Scientist: The target is a CRM domain-containing protein from Gammaproteobacteria: MELNEAQRKRLRGRAHDLHPVVMIGQHGLKPTVLEEISSALDHHQLIKIKLNVGDRDLRDEMIEQVTQYSQSQLIQRIGNVAVLYRRNPDRPDILKEAI

The starting nanobody, numbered sequentially along its chain, is: EVQLVESGGGLVKPGGSLRLSCAASGFAVSLAAKAWFRQAPGKEREFVSAIRFTGRTYYARSVKGRFTISRDNAKNSLYLQMNSLRAEDTAVYYCAATYGLSRDYTEDDMDYWGQGTLVTVSS

Predicted starting complex, target first:
Amino acid sequence: MELNEAQRKRLRGRAHDLHPVVMIGQHGLKPTVLEEISSALDHHQLIKIKLNVGDRDLRDEMIEQVTQYSQSQLIQRIGNVAVLYRRNPDRPDILKEAI
Amino acid sequence: EVQLVESGGGLVKPGGSLRLSCAASGFAVSLAAKAWFRQAPGKEREFVSAIRFTGRTYYARSVKGRFTISRDNAKNSLYLQMNSLRAEDTAVYYCAATYGLSRDYTEDDMDYWGQGTLVTVSS
């Protein structure tokens, strides 16, 4: 489950053109939001989410909530956007696909 | 839904100690920020203390150094240890929770409320 730096670099490259699939506001990680994130990870394995919370420390806490609950890995964080990865073995391995 | 039930209130002399408990239940309740508020007779309900998902704690200036908020996520329980109690601490104490994130929790930020437990500090 642990990604090496080459794998992380590849995932960052694949994430470049992605659009956020989930937006999280100050109402936080209600169960429906958590289910939406988990479903998106099952389908895409690599997703962007947008964190509409102005305080950086609160955004960091929200990212920790998300990764802990979804059992995903944080690949990249730029401003209010986070890139998350979770392998789904029932789908093709995106690390073996050409960019 | 989240449900919150306070216990542990009672009568205590000035300088004494009391520990309040709040039993929380509901889906993903461990991810909610949890807080204590209090309302003295004839006054508005006021913030006492909060603990966020990360365990970071916050205190009203009037109670800092005397009160300690803590939690037990395995039991979904929130606690308030109140030491060096004063008459001014007499109030109904409320447990509250929200999935929202804020640095300055107000009454309006809370999504769920308990029914309250009375603390009386008197000679």

All structures and binding outcomes here are computed predictions, not measurements.

What does Phe53→Tyr + Tyr99→Pro + Gly100→Gln do to the nanobody?

Colleague: Predicted binding is much weaker, so the starting design remains the parent sequence. There, Phe53 in CDR2 rests against the target's Glu64, Gln65 and Gln68. In CDR3, Tyr99 meets target Lys30, and Gly100 only grazes the same loop. The variant has no reliable bound arrangement, and the three effects cannot be separated.

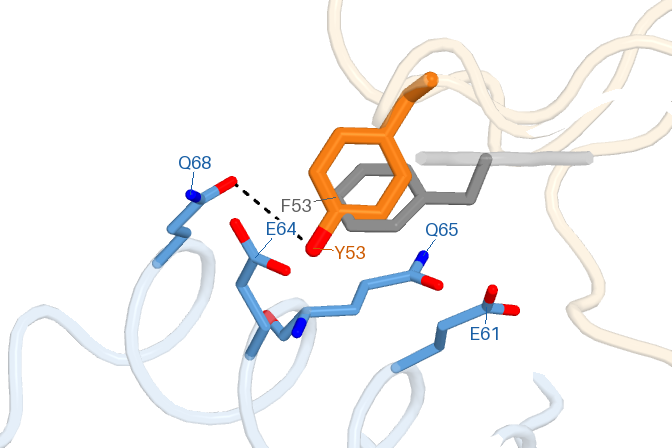
Phe53→Tyr is shown with the old side chain in gray, the new one in orange, and target Glu61, Glu64, Gln65 and Gln68 in blue. The close-ups each come from a single predicted structure, whose polar contacts are dashed; some don't hold up in repeat predictions, and the text doesn't count them.

Scientist: What about Ala33→Thr + Gly100→Arg + Arg103→His?

Colleague: Predicted affinity rises sharply, and this becomes the parent sequence. Arg100 lies against the target's His27, which glycine hardly reaches. His103 trades a salt bridge with target Asp55 for a hydrogen bond and adds contact with target Leu58. Position 33 has no consistent contact either way. The added packing may explain the gain, though no single edit can take the credit.

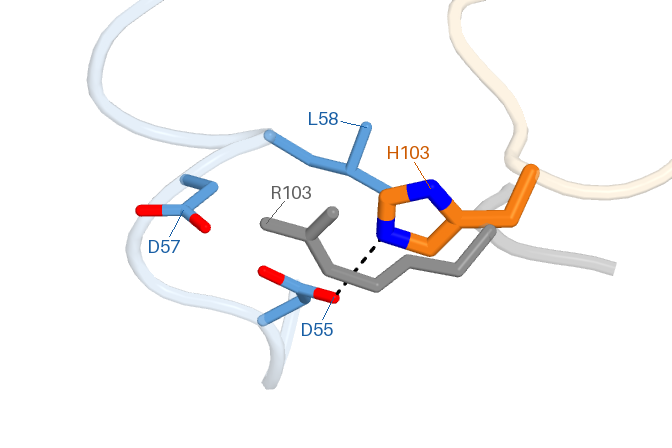
Arg103→His is shown beside target Asp55, Asp57 and Leu58.

Scientist: How does Thr54→Tyr fare?

Colleague: It is expected to hurt and is not kept. Thr54 in CDR2 only brushes the target's helical Glu61 and Glu64, whereas tyrosine presses against both. The binder also gains contacts with target Gln68 and Leu58, so the contacts alone do not explain the decline.

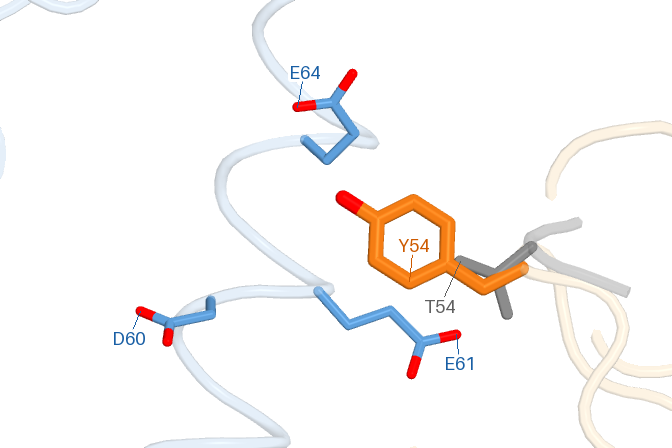
Thr54→Tyr appears with target Asp60, Glu61 and Glu64.

Scientist: And Phe53→Val, next door?

Colleague: Predicted binding is stronger, and the edit is carried forward. Valine still touches target Gln65 but gives up Glu64, and the binder's Leu31 loses its backbone hydrogen bond to Gln65. Meanwhile, binder Arg56 gains salt bridges with target Glu61 and Glu64. Removing the bulky ring plausibly lets that arginine reach the acidic face of the helix.

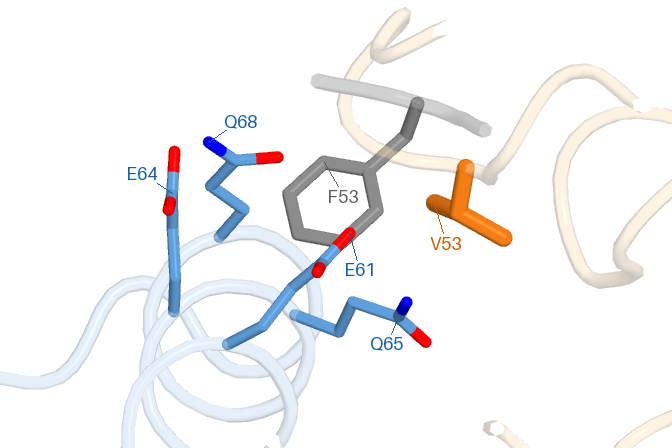
Phe53→Val is drawn against target Glu61, Glu64, Gln65 and Gln68.

Scientist: What happens with His103→Tyr?

Colleague: It is predicted to be strongly deleterious, so histidine stays. His103 hydrogen-bonds to target Asp55 and nestles against Leu58, while the tyrosine variant cannot be placed on the target with confidence. The longer side chain may suit this spot poorly, but there are no dependable new contacts to show why.

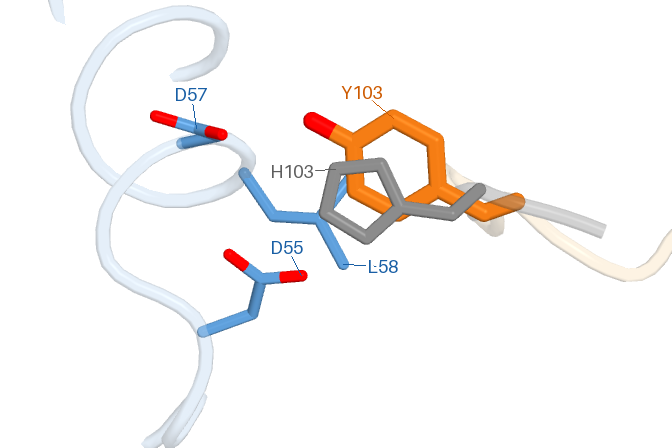
His103→Tyr is shown near target Asp55, Asp57 and Leu58.

Scientist: And in combination, as Arg52→Thr + His103→Tyr + Asp108→Glu?

Colleague: Predicted affinity falls steeply, leaving the parent sequence unchanged. Arg52 in CDR2 forms a salt bridge with target Glu61, which the short, uncharged threonine scarcely reaches. Binder Arg56 also stops packing against that glutamate. Here Tyr103 keeps the hydrogen bond to target Asp55 and adds one to the backbone of Leu58, while position 108 makes no lasting contact. The lost salt bridge is a plausible cost, but the tyrosine is also unfavorable alone.

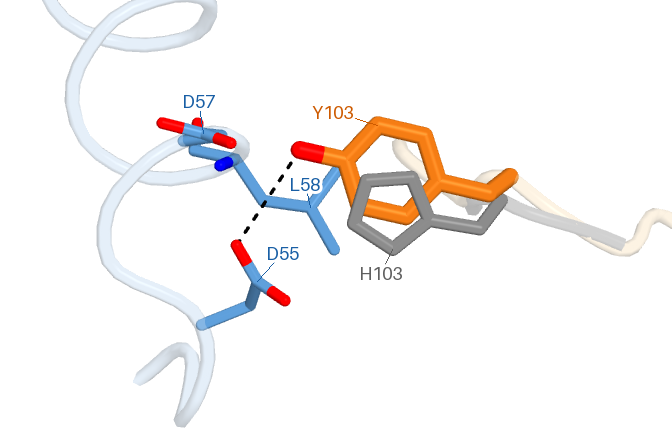
This variant's His103→Tyr edit appears with target Asp55, Asp57 and Leu58.

Scientist: What does Leu101→Tyr do?

Colleague: It is predicted to be beneficial and joins the parent sequence. Leucine at this CDR3 position touches the target's Glu61 and Met62. Tyrosine keeps both, adds Leu58 and hydrogen-bonds to Gln65, and the backbone bond from binder Leu31 to target Gln65 returns. A broad ring with a polar tip seems suited to this partly hydrophobic, partly polar helix surface.

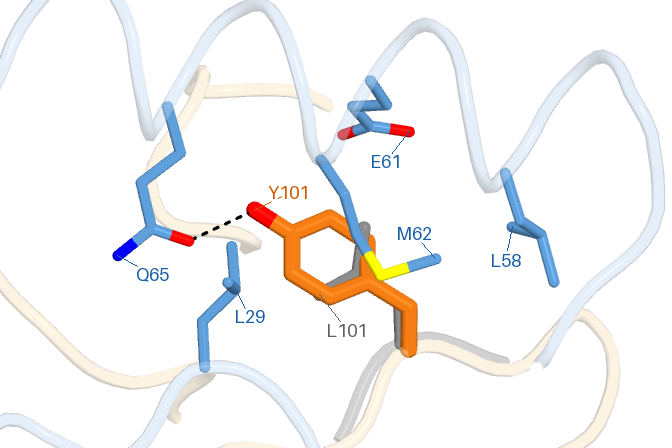
Leu101→Tyr is drawn among target Leu29, Leu58, Glu61, Met62 and Gln65.

Scientist: How about Val53→His + Thr54→His + Tyr101→Arg?

Colleague: That variant is expected to hurt badly and is dropped. In the parent sequence, Val53 touches target Gln65, Thr54 now hydrogen-bonds to target Glu61, and Tyr101 covers target Leu58 and Met62. No trustworthy complex emerges for the variant. Crowding CDR2 and placing a charge by hydrophobic residues are both possible causes.

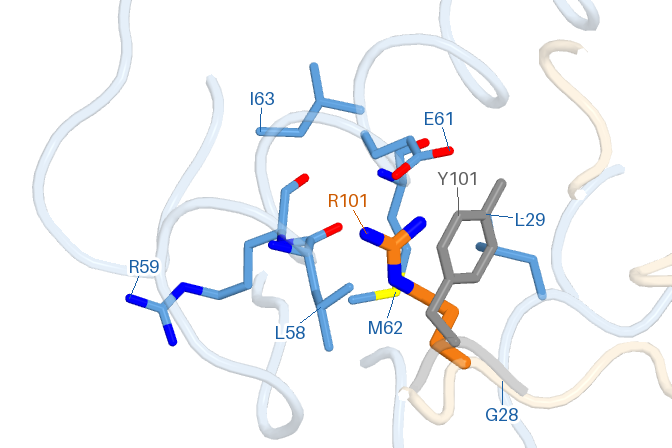
Tyr101→Arg, with the variant laid onto the parent sequence's pose, is shown near target Leu29, Leu58, Glu61 and Met62.

Scientist: What is the outcome for Arg52→Lys?

Colleague: Predicted binding is far weaker, so arginine is retained. Lysine still touches target Glu61 and forms the salt bridge. However, binder Thr54 loses its hydrogen bond and packing with that glutamate, and binder Arg56 loses its packing there too. Arginine's flat guanidinium group may organize this cluster in a way that charge alone cannot.

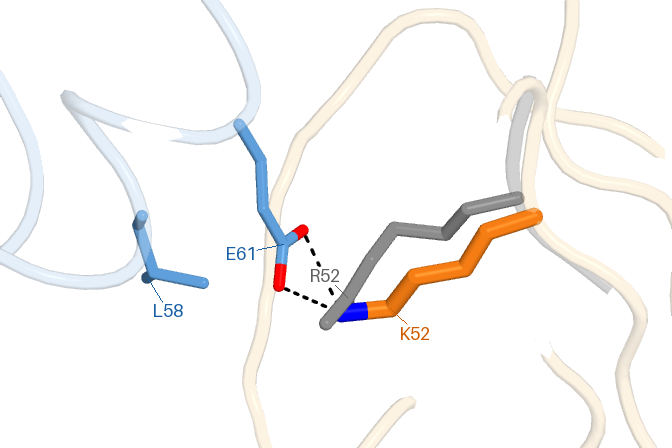
Arg52→Lys appears beside target Leu58 and Glu61.

Scientist: And Tyr101→His?

Colleague: Predicted affinity falls a long way, and tyrosine stays. Histidine keeps the hydrogen bond to target Gln65 and the contacts with Glu61 and Met62, but touches Leu29 in place of Leu58. Binder Thr54 also loses packing against target Glu61. The hydrogen bond is apparently not enough, and the larger, less polar tyrosine ring may cover this surface better.

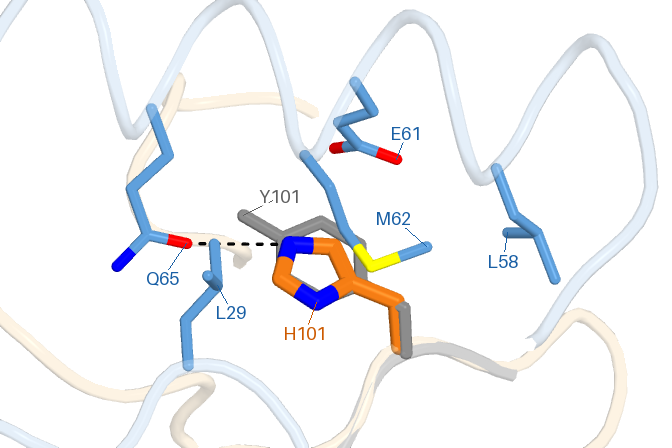
Tyr101→His is shown with target Leu29, Leu58, Glu61, Met62 and Gln65.

Scientist: What comes of Arg52→Phe?

Colleague: It is predicted to be highly deleterious and is set aside. The ring lies against target Leu58 and Glu61 but cannot form a salt bridge, and binder Arg56 loses its own bridge to target Glu64. As with lysine, replacing Arg52 seems to unsettle other CDR2 contacts.

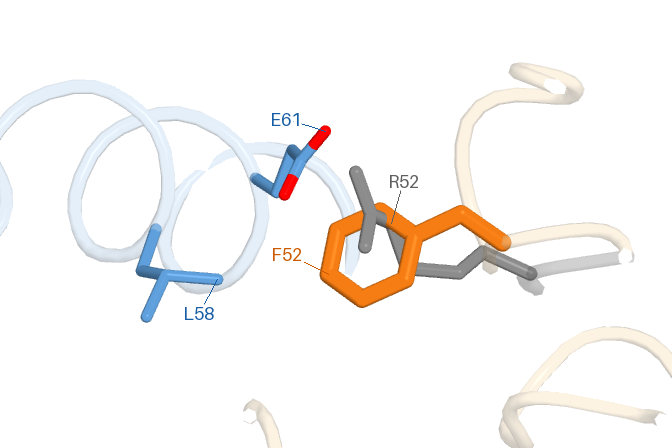
Arg52→Phe is drawn next to target Leu58 and Glu61.

Scientist: How does Val53→Phe + Tyr101→Leu + Ser102→Ala compare?

Colleague: Its predicted binding is weaker, so the parent sequence stands. Leu101 lacks tyrosine's hydrogen bond to target Gln65 and its contact with Leu58. Phe53 adds target Gln68, and position 102 only skims target Leu58 either way. New CDR1 contacts with target Pro31 and Leu34 apparently do not compensate. The result fits the reversal of two individually favorable edits, leaving the alanine's effect unknown.

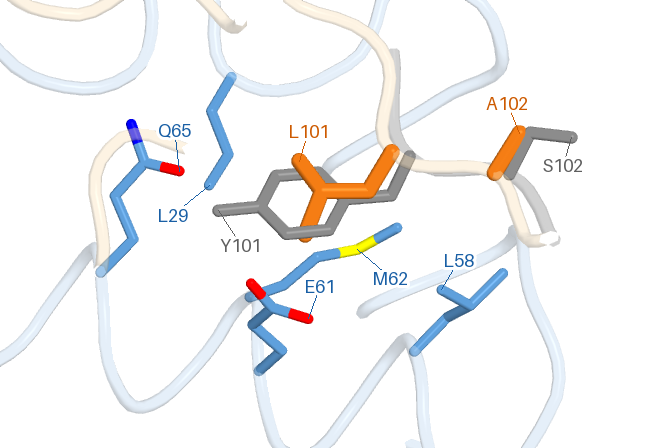
Tyr101→Leu + Ser102→Ala is shown among target Leu29, Leu58, Glu61, Met62 and Gln65.

Scientist: What about Arg100→Lys + Tyr101→Ile + His103→Arg?

Colleague: Predicted affinity drops sharply, and none of these is kept. Lys100 still meets target His27, and Arg103 forms salt bridges with target Asp55 and Asp57. Ile101 keeps tyrosine's packing partners but loses the hydrogen bond to target Gln65, as does the backbone of binder Leu31. Those losses may outweigh the new salt bridges, although the variant does not isolate any edit.

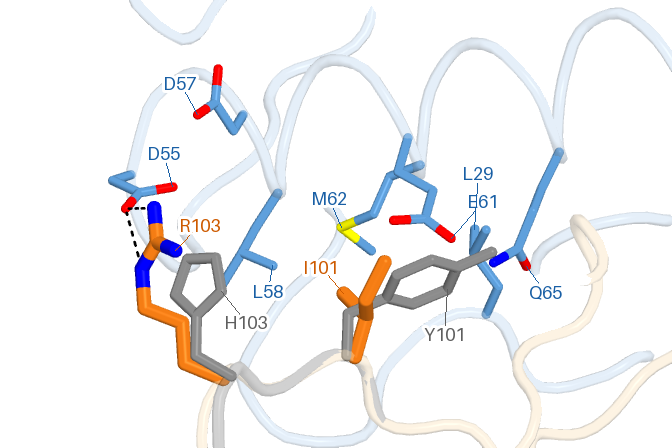
Tyr101→Ile + His103→Arg appears with target Asp55, Asp57, Leu58, Glu61, Met62 and Gln65.

Scientist: What does Val53→Ser change?

Colleague: It is predicted to be neutral, and valine remains. Serine replaces packing against target Gln65 with a hydrogen bond. CDR1 gains contacts with target Pro31 and Leu34, while binder Tyr101 loses target Leu58, suggesting that this one contact is dispensable. At position 53, small size seems to matter more than polarity.

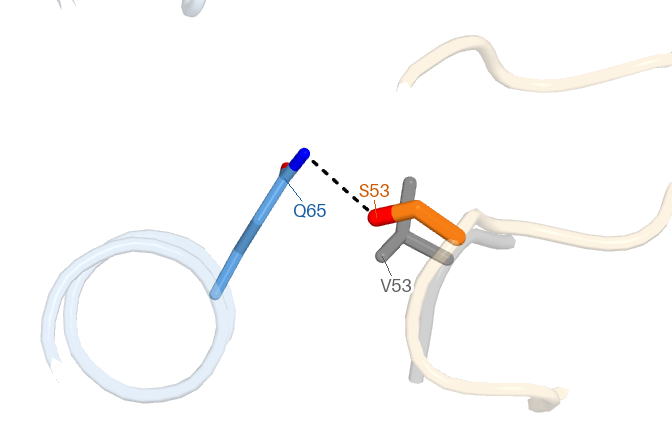
Val53→Ser is drawn beside target Gln65.

Scientist: And Val53→Phe + Tyr101→Ile + His103→Tyr?

Colleague: Together they are expected to hurt greatly, so the parent sequence holds. Phe53 spreads across target Glu61, Glu64 and Gln65, while binder Thr54 and Arg56 each lose some packing on those glutamates. Ile101 touches target Gln65 without a hydrogen bond, and Tyr103 keeps histidine's contacts. Any of the three could contribute, and Phe53 and Tyr103 are each disfavored in single-edit comparisons.

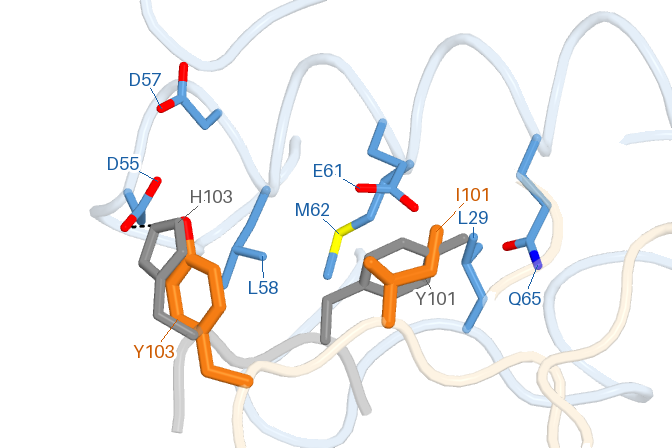
Tyr101→Ile + His103→Tyr is shown with target Asp55, Leu58, Glu61, Met62 and Gln65.

Scientist: How does Leu31→His fare in CDR1?

Colleague: Predicted binding is about the same, and leucine is kept. Histidine touches target Leu34 instead of Pro31, while preserving the contact with Tyr69 and the backbone hydrogen bond to Gln65. A bond made through the backbone needs no particular side chain, which may explain the tolerance.

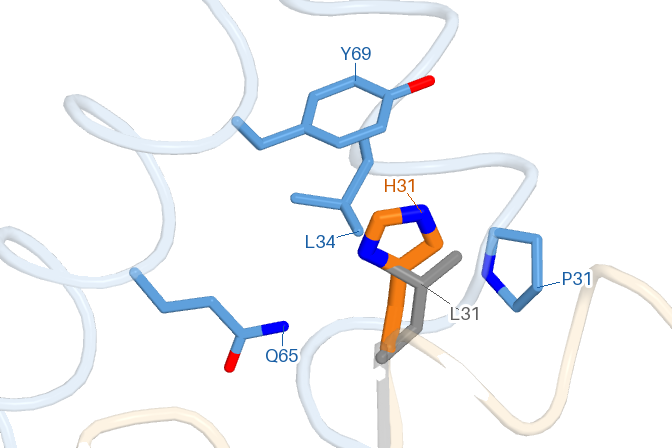
Leu31→His appears among target Pro31, Leu34, Gln65 and Tyr69.

Scientist: Which design is best overall?

Colleague: The one carrying Ala33→Thr + Phe53→Val + Gly100→Arg + Leu101→Tyr + Arg103→His. Its predicted binding is far stronger than the starting design's, and its interface is modelled with confidence. Its sequence is: EVQLVESGGGLVKPGGSLRLSCAASGFAVSLATKAWFRQAPGKEREFVSAIRVTGRTYYARSVKGRFTISRDNAKNSLYLQMNSLRAEDTAVYYCAATYRYSHDYTEDDMDYWGQGTLVTVSS

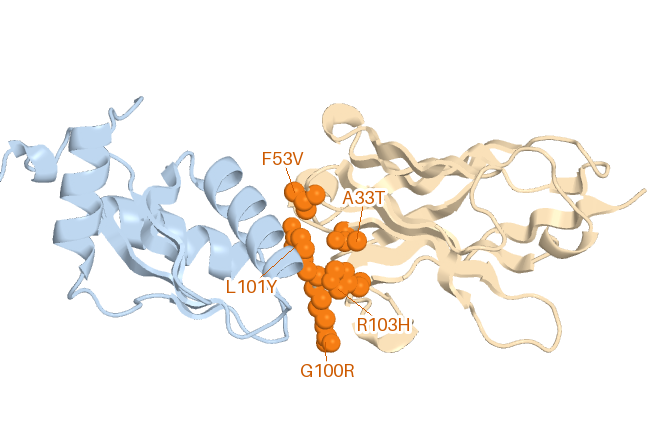
The whole final complex shows the target in pale blue and the binder in pale orange, with side chains that differ from the start as orange spheres.

Scientist: So what does this target want from a binder?

Colleague: The predictions favor a CDR2 that complements the target's acidic Glu61 and Glu64, with Arg52 and Arg56 supplying salt bridges, Thr54 a hydrogen bond, and a small residue such as valine or serine at 53. In CDR3, they favor Tyr101, which covers the target helix around Met62 and hydrogen-bonds to Gln65, and His103 against target Asp55 and Leu58. Binder Tyr99 and Arg100 engage the target from His27 to Pro31, though neither is tested alone. Binder position 31 bonds through its backbone and accepts leucine or histidine.

The predictions disfavor replacing Arg52, even with lysine, placing bulky rings at 53 or 54, exchanging Tyr101 for histidine or an aliphatic residue, and putting tyrosine at 103. Extra contacts alone are a poor guide to predicted affinity, so check whether an edit preserves the network around the target's Glu61 and Gln65.